User: The target is phage tail tube protein FII from an unclassified Candidatus Kentron, possibly just one domain of it. How does this 67-residue minibinder sit on it?

Target: MADTTKTDKAPSVKYHLGVAFEIGGKEIALDPSTALNEIKYKGMECALPNRVPLGDVRNIFDSVLDDLGVDFTWGQIEEETKDIPIINKMTDLLGDAGLAIEEFRLKLPPSHKQGKDGNPVALSETEKGLTRFTVGMSMIWDTQGVEGEKEGKLFGNVYLKGLYFKVIK

Starting design: GPKVRREIYLVILRFQNGDEEIEIRILFVMEIIESEDEEEEEENEEDERILEELIEQIKSLRFEAFQ

Model: Every structure and binding outcome here is a computational prediction, with nothing measured. The binder's second strand pairs with a target strand, making backbone hydrogen bonds along the stretch from N157 to K166. The binder's helix lays I50, L51, L54 and I58 against a hydrophobic surface formed by target I86, I87, M90, F155 and V158. Near the binder's tail, F63 rests against target F72, Q76, I77 and E80.

User: Binder I33 hydrogen-bonds through its backbone to target N157 and leans on Y159. Does I33Q improve the predicted fit?

Model: No, predicted binding is unchanged. Glutamine keeps the same contacts, and backbone bonds need no particular side chain, which probably explains the tolerance. The starting design remains the running best.

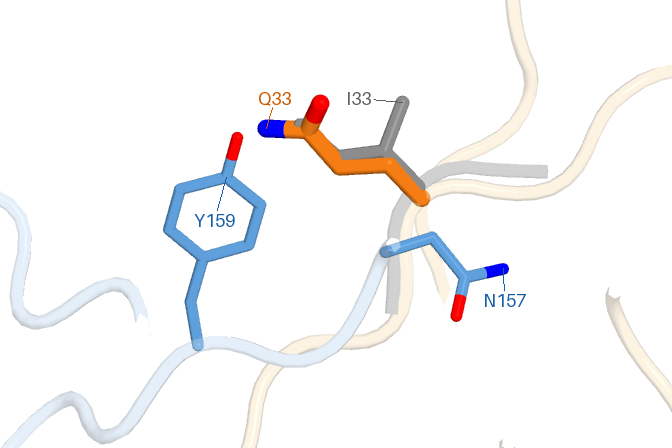
I33Q beside target N157 and Y159, with the old side chain gray, the new one orange and target residues blue. Each close-up shows one of several predicted models, with close polar atoms joined by dashes; the text counts only contacts that most of the models share.

User: Binder N17 touches target D71 and hydrogen-bonds to the backbone of G69 and D71. Judge N17L: does predicted binding drop?

Model: No, it holds steady. Leucine cannot make those side-chain bonds and finds no lasting contact, so they seem to contribute little. The edit is set aside.

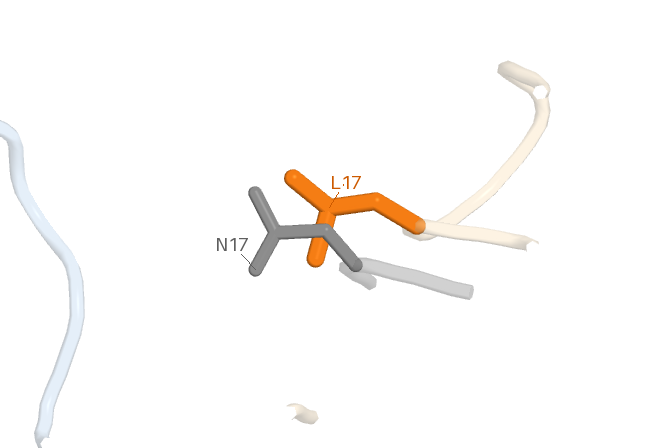
N17L, with the old binder overlaid on the new pose and no target residue near enough to draw.

User: In the binder's tail, F66 lies against target Q76. Is F66Y an upgrade?

Model: No, the prediction makes it more of a sidegrade, and F66 stays. Tyrosine rests on target D71 instead, apparently trading one polar neighbor for an equally useful one.

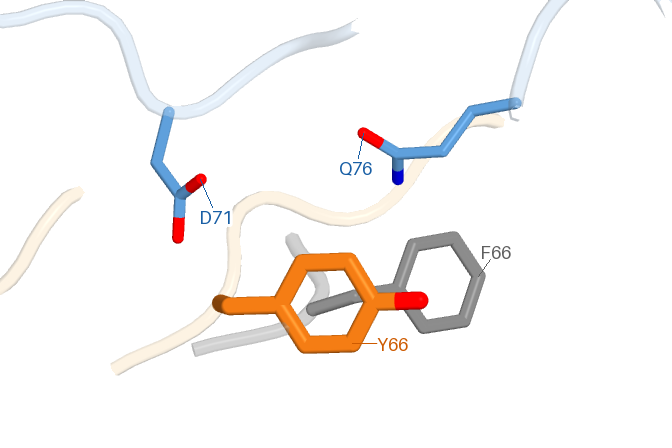
F66Y with target D71 and Q76.

User: Binder R25 pairs its backbone with target K166. Is R25I predicted to bind more strongly or more weakly?

Model: Neither; about equal. Isoleucine suits a strand and preserves the backbone bond, so the arginine's charge appears to matter little. The running best is unchanged.

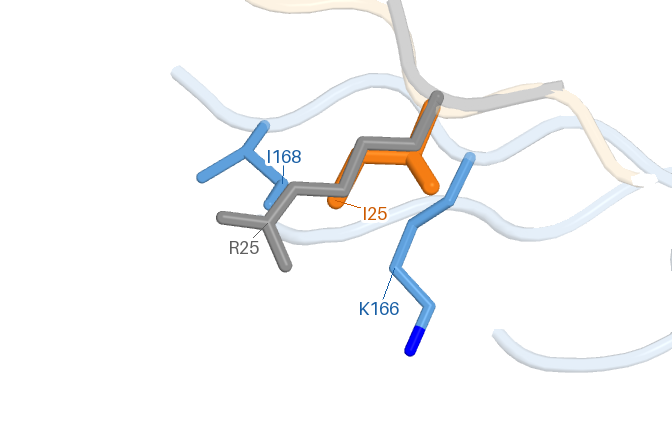
R25I with target K166 and I168.

User: Binder L27 makes a backbone bond with target Y164. Does L27F improve complementarity?

Model: Yes, predicted binding improves, and this becomes the running best. Phenylalanine keeps the bond and also packs against Y164. Elsewhere, binder E23 gains a backbone bond to target I168, while binder I24 leaves target F72. That E23 bond also appears in neutral variants, so the added aromatic contact is the likelier reason.

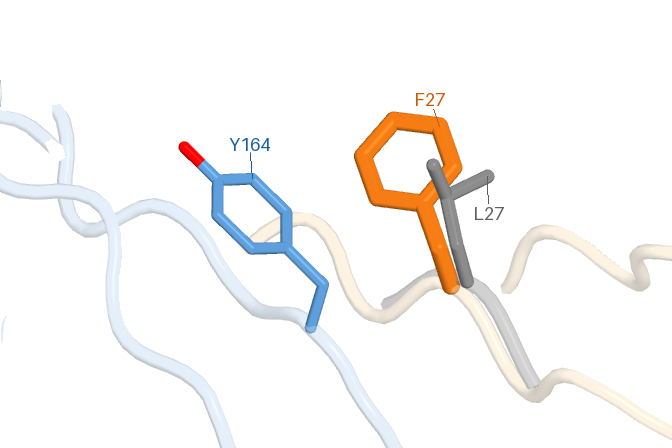
L27F with target Y164.

User: On the binder's helix, L51 sits against target V158. Does L51F lower predicted binding?

Model: Yes, it drops sharply, so L51 stays. The variant has no reliable modelled pose from which to read contacts. Plausibly the spot is sized for leucine, and a rigid ring disrupts the interface or the binder's own packing.

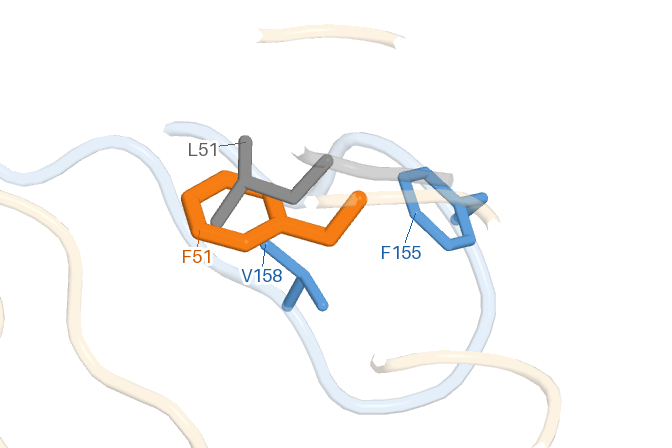
L51F with target F155 and V158.

User: Binder E23 now pairs its backbone with target I168. Is E23L an upgrade?

Model: No, it is a predicted sidegrade and is not kept. The backbone bond survives, though binder R25 loses its contact with I168. This position seems to contribute mainly through its main chain.

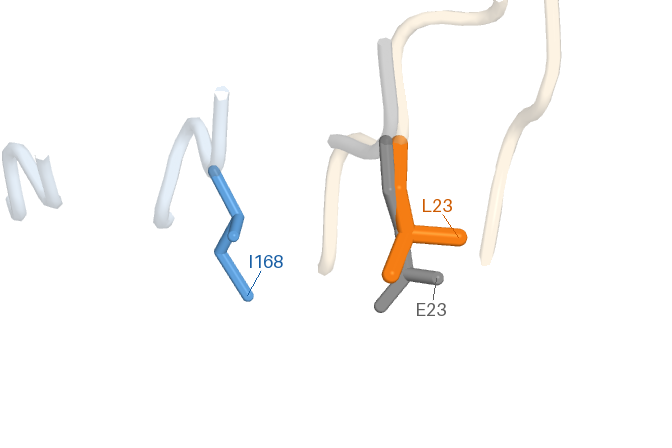
E23L with target I168.

User: In the running best, binder N17 only grazes target G69. For N17A, is predicted binding stronger or weaker?

Model: Neither; about equal, and N17 remains. Alanine makes no persistent contact. Together with the leucine result, this suggests the interface hardly depends on this side chain.

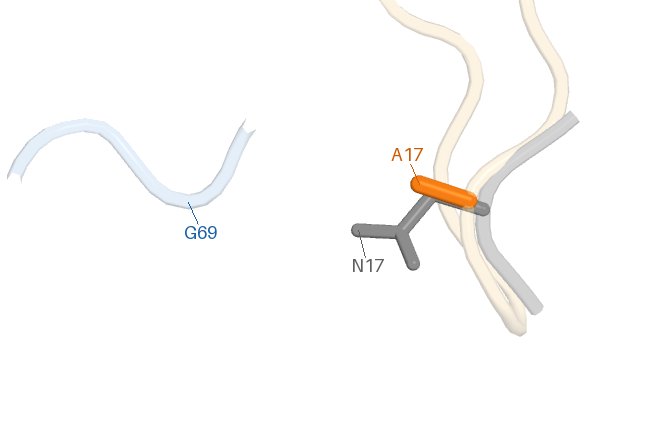
N17A with target G69.

User: Binder L61, in the loop after the helix, touches target E80. Does L61F improve the fit?

Model: No, computed binding is unchanged, so the edit is left out. The ring reaches target T81, I84 and I87 in place of E80. Those look like better partners for a hydrophobic side chain, and the contacts do not explain the lack of gain.

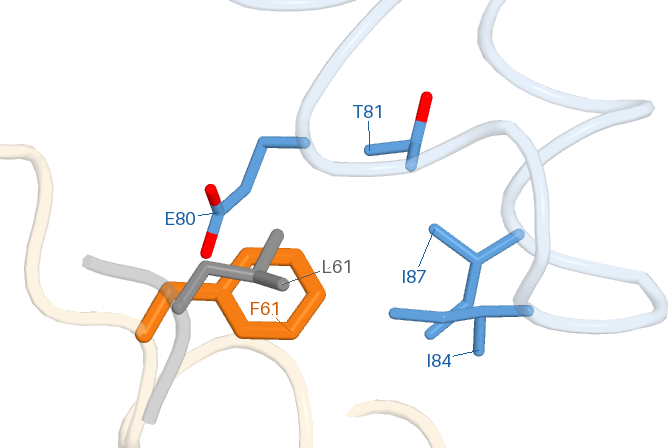
L61F with target E80, T81, I84 and I87.

User: Back to binder L51, which rests on target V158. Judge L51E: does predicted binding drop?

Model: Yes, it falls steeply, again without a trustworthy pose, and leucine stays. Burying a carboxylate beside valine would be costly. Since both an aromatic and an acidic replacement fare badly, the site probably needs leucine's shape as well as its hydrophobicity.

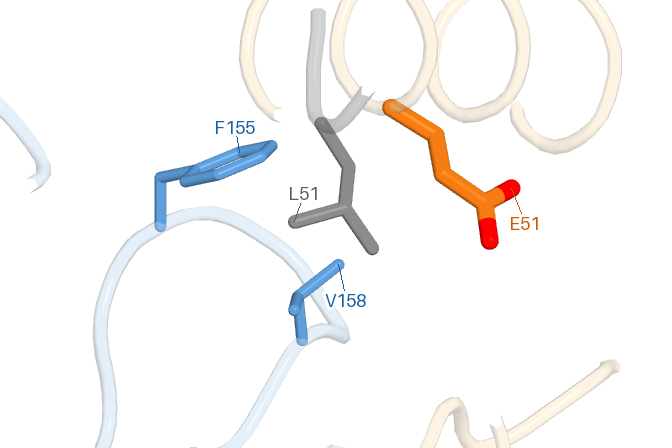
L51E with target F155 and V158.

User: Binder A65, in the tail, just brushes target D71 and Q76. Is A65Y an upgrade?

Model: No, another predicted sidegrade, and it is not carried forward. Tyrosine only skims D71, and binder F63 loses contact with target Q76. The larger side chain seems to find no pocket to fill.

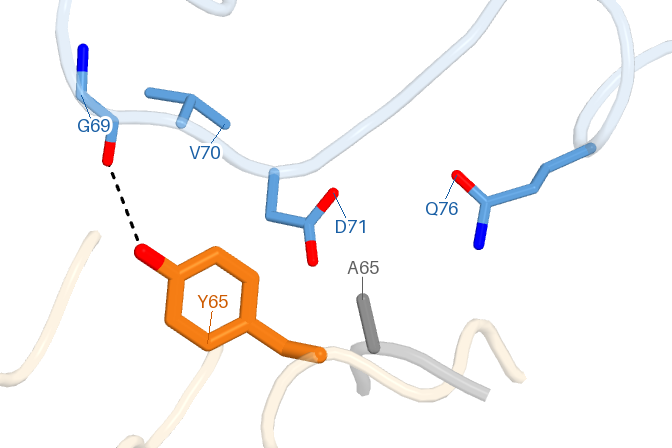
A65Y with target G69, V70, D71 and Q76.

User: Binder E20 forms a salt bridge with target K169 in the starting design, but has no stable contact in the running best. Is E20L predicted to be stronger or weaker?

Model: Stronger, by a large margin, and it joins L27F in the running best. Leucine nestles against target V70, V167 and K169, and the pose shifts. The paired strand slides by two residues: target I168 now bonds to binder E21 instead of E23, and target Y164 to binder R25 instead of F27. Binder F27 now pairs with target K161 and G162, and binder R6 gains a salt bridge to target E151.

Two valines and a lysine's hydrocarbon stem suit leucine far better than glutamate, so it likely anchors this end of the strand. The new alignment may supply part of the gain.

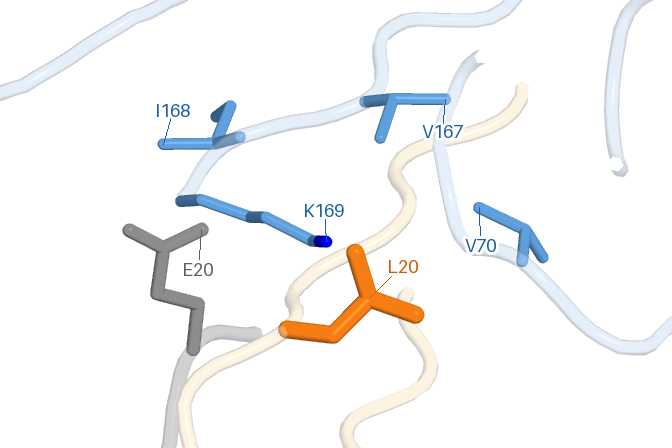
E20L with target V70, V167, I168 and K169, the old binder overlaid on the new pose.

User: In this pose, binder E31 pairs its backbone with target N157 and lies against Y159. Does E31P improve complementarity?

Model: No, predicted binding is unchanged, and E31 stays. Proline has no backbone NH and loses the strand pairing here, but its backbone still hydrogen-bonds to N157, and its ring touches N157 and Y159. Binder N44 also gains a bond to N157. Proline is probably tolerated because this is the end of the paired stretch.

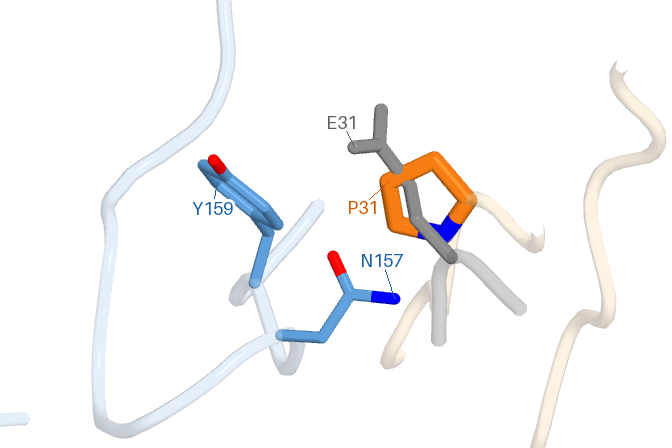
E31P with target N157 and Y159.

User: Take the same glutamate, with its contacts to target N157 and Y159. Does E31V lower predicted binding?

Model: No, it holds steady, and the running best stands. Valine keeps both the backbone bond and the packing, which suggests the negative charge is dispensable.

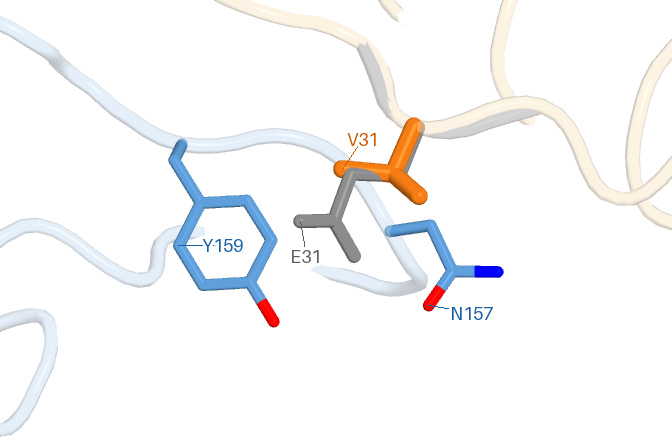
E31V with target N157 and Y159.

User: Is E31M, beside those same target residues, an upgrade?

Model: No, it too is a predicted sidegrade and is not adopted. Methionine reproduces glutamate's contacts. All the side chains tried here reach target Y159, and it appears to favor none of them.

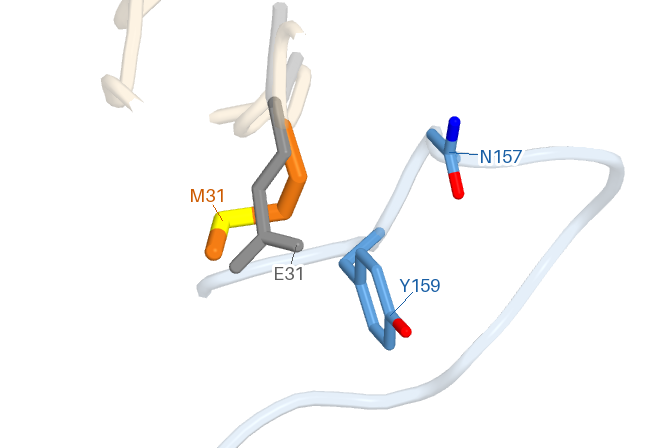
E31M with target N157 and Y159.

User: Binder F63 packs against target F72, I77 and E80. Is F63I expected to bind more strongly or more weakly?

Model: Neither; about equal, so F63 is retained. Isoleucine touches only F72, and binder E21 loses its packing against target I168. The ring's wider reach apparently adds little.

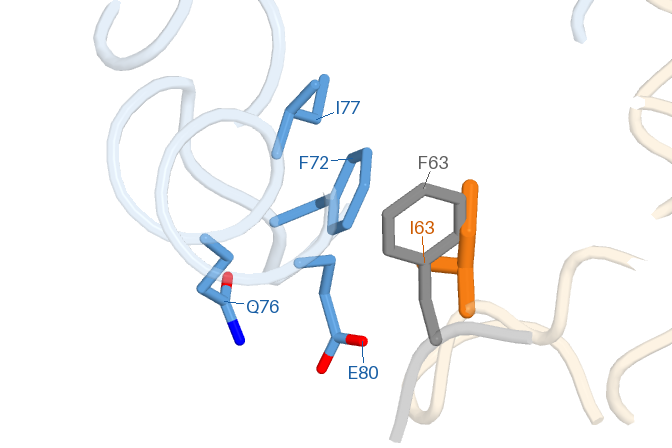
F63I with target F72, Q76, I77 and E80.

User: Binder V29 pairs its backbone with target Y159 and touches K161. Does V29E improve the fit?

Model: No, predicted binding is unchanged, and V29 stays. Glutamate keeps both contacts, and it and binder E31 each form a salt bridge with target K150. However, binder R6 loses its bridge to target E151 and sits near the like-charged K150, while binder F27 stops packing on target K161. The gains and losses may cancel.

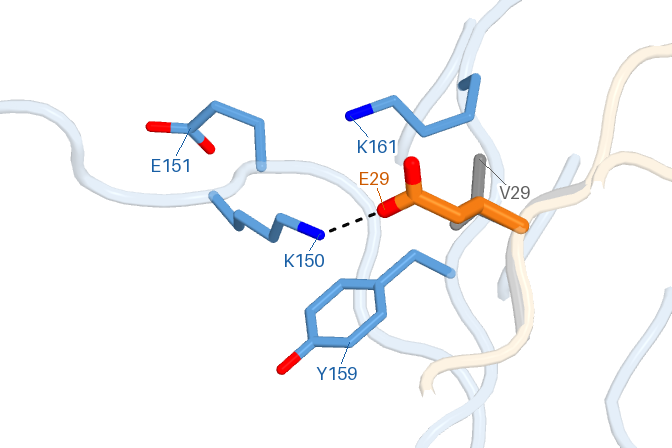
V29E with target K150, E151, Y159 and K161.

User: Which design comes out best, and what does this target want?

Model: The best carries L27F and E20L, and is predicted to bind far better than the start, with a confidently modelled interface.

Final design: GPKVRREIYLVILRFQNGDLEIEIRIFFVMEIIESEDEEEEEENEEDERILEELIEQIKSLRFEAFQ

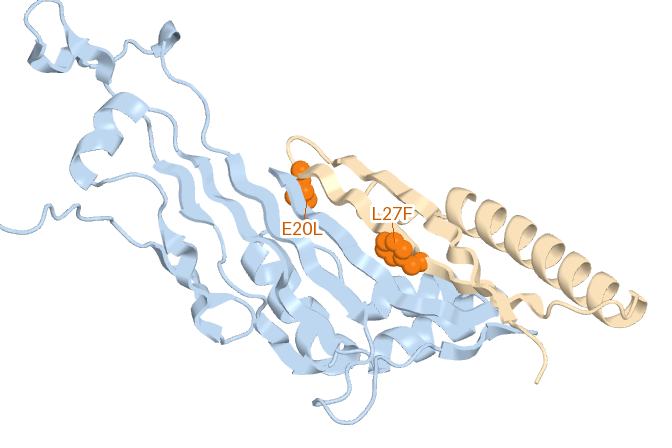
The final complex, with the target pale blue, the binder pale orange and the side chains that differ from the start as orange spheres.

The predictions favor a binder strand, E21 to E31, paired with the target backbone from I168 to N157, and a hydrophobic anchor like L20 against target V70, V167 and K169. They also favor phenylalanine at binder position 27, though its gain arises beside target Y164, before the shift moves it to K161.

Hydrophobic side chains carry much of the remaining interface. Binder I24 and I26 meet target L163, and binder F28 meets target M90, L154 and L160. On the helix, I50, L54 and I58 cover target F155, I86, I87 and M90. No step edits these, so their role is inferred from contacts alone. Binder L51 against target V158 is the most sensitive position tried: keep leucine, and avoid a bulky ring or a negative charge.

Binder positions 17, 31, 61, 63, 65 and 66 tolerate the edits tried, as do 23, 25 and 33 in the earlier alignment. Larger rings in the tail and extra salt bridges around position 29 bring no predicted gain. The predictions favor nonpolar side chains that fit the surface beside the paired strand.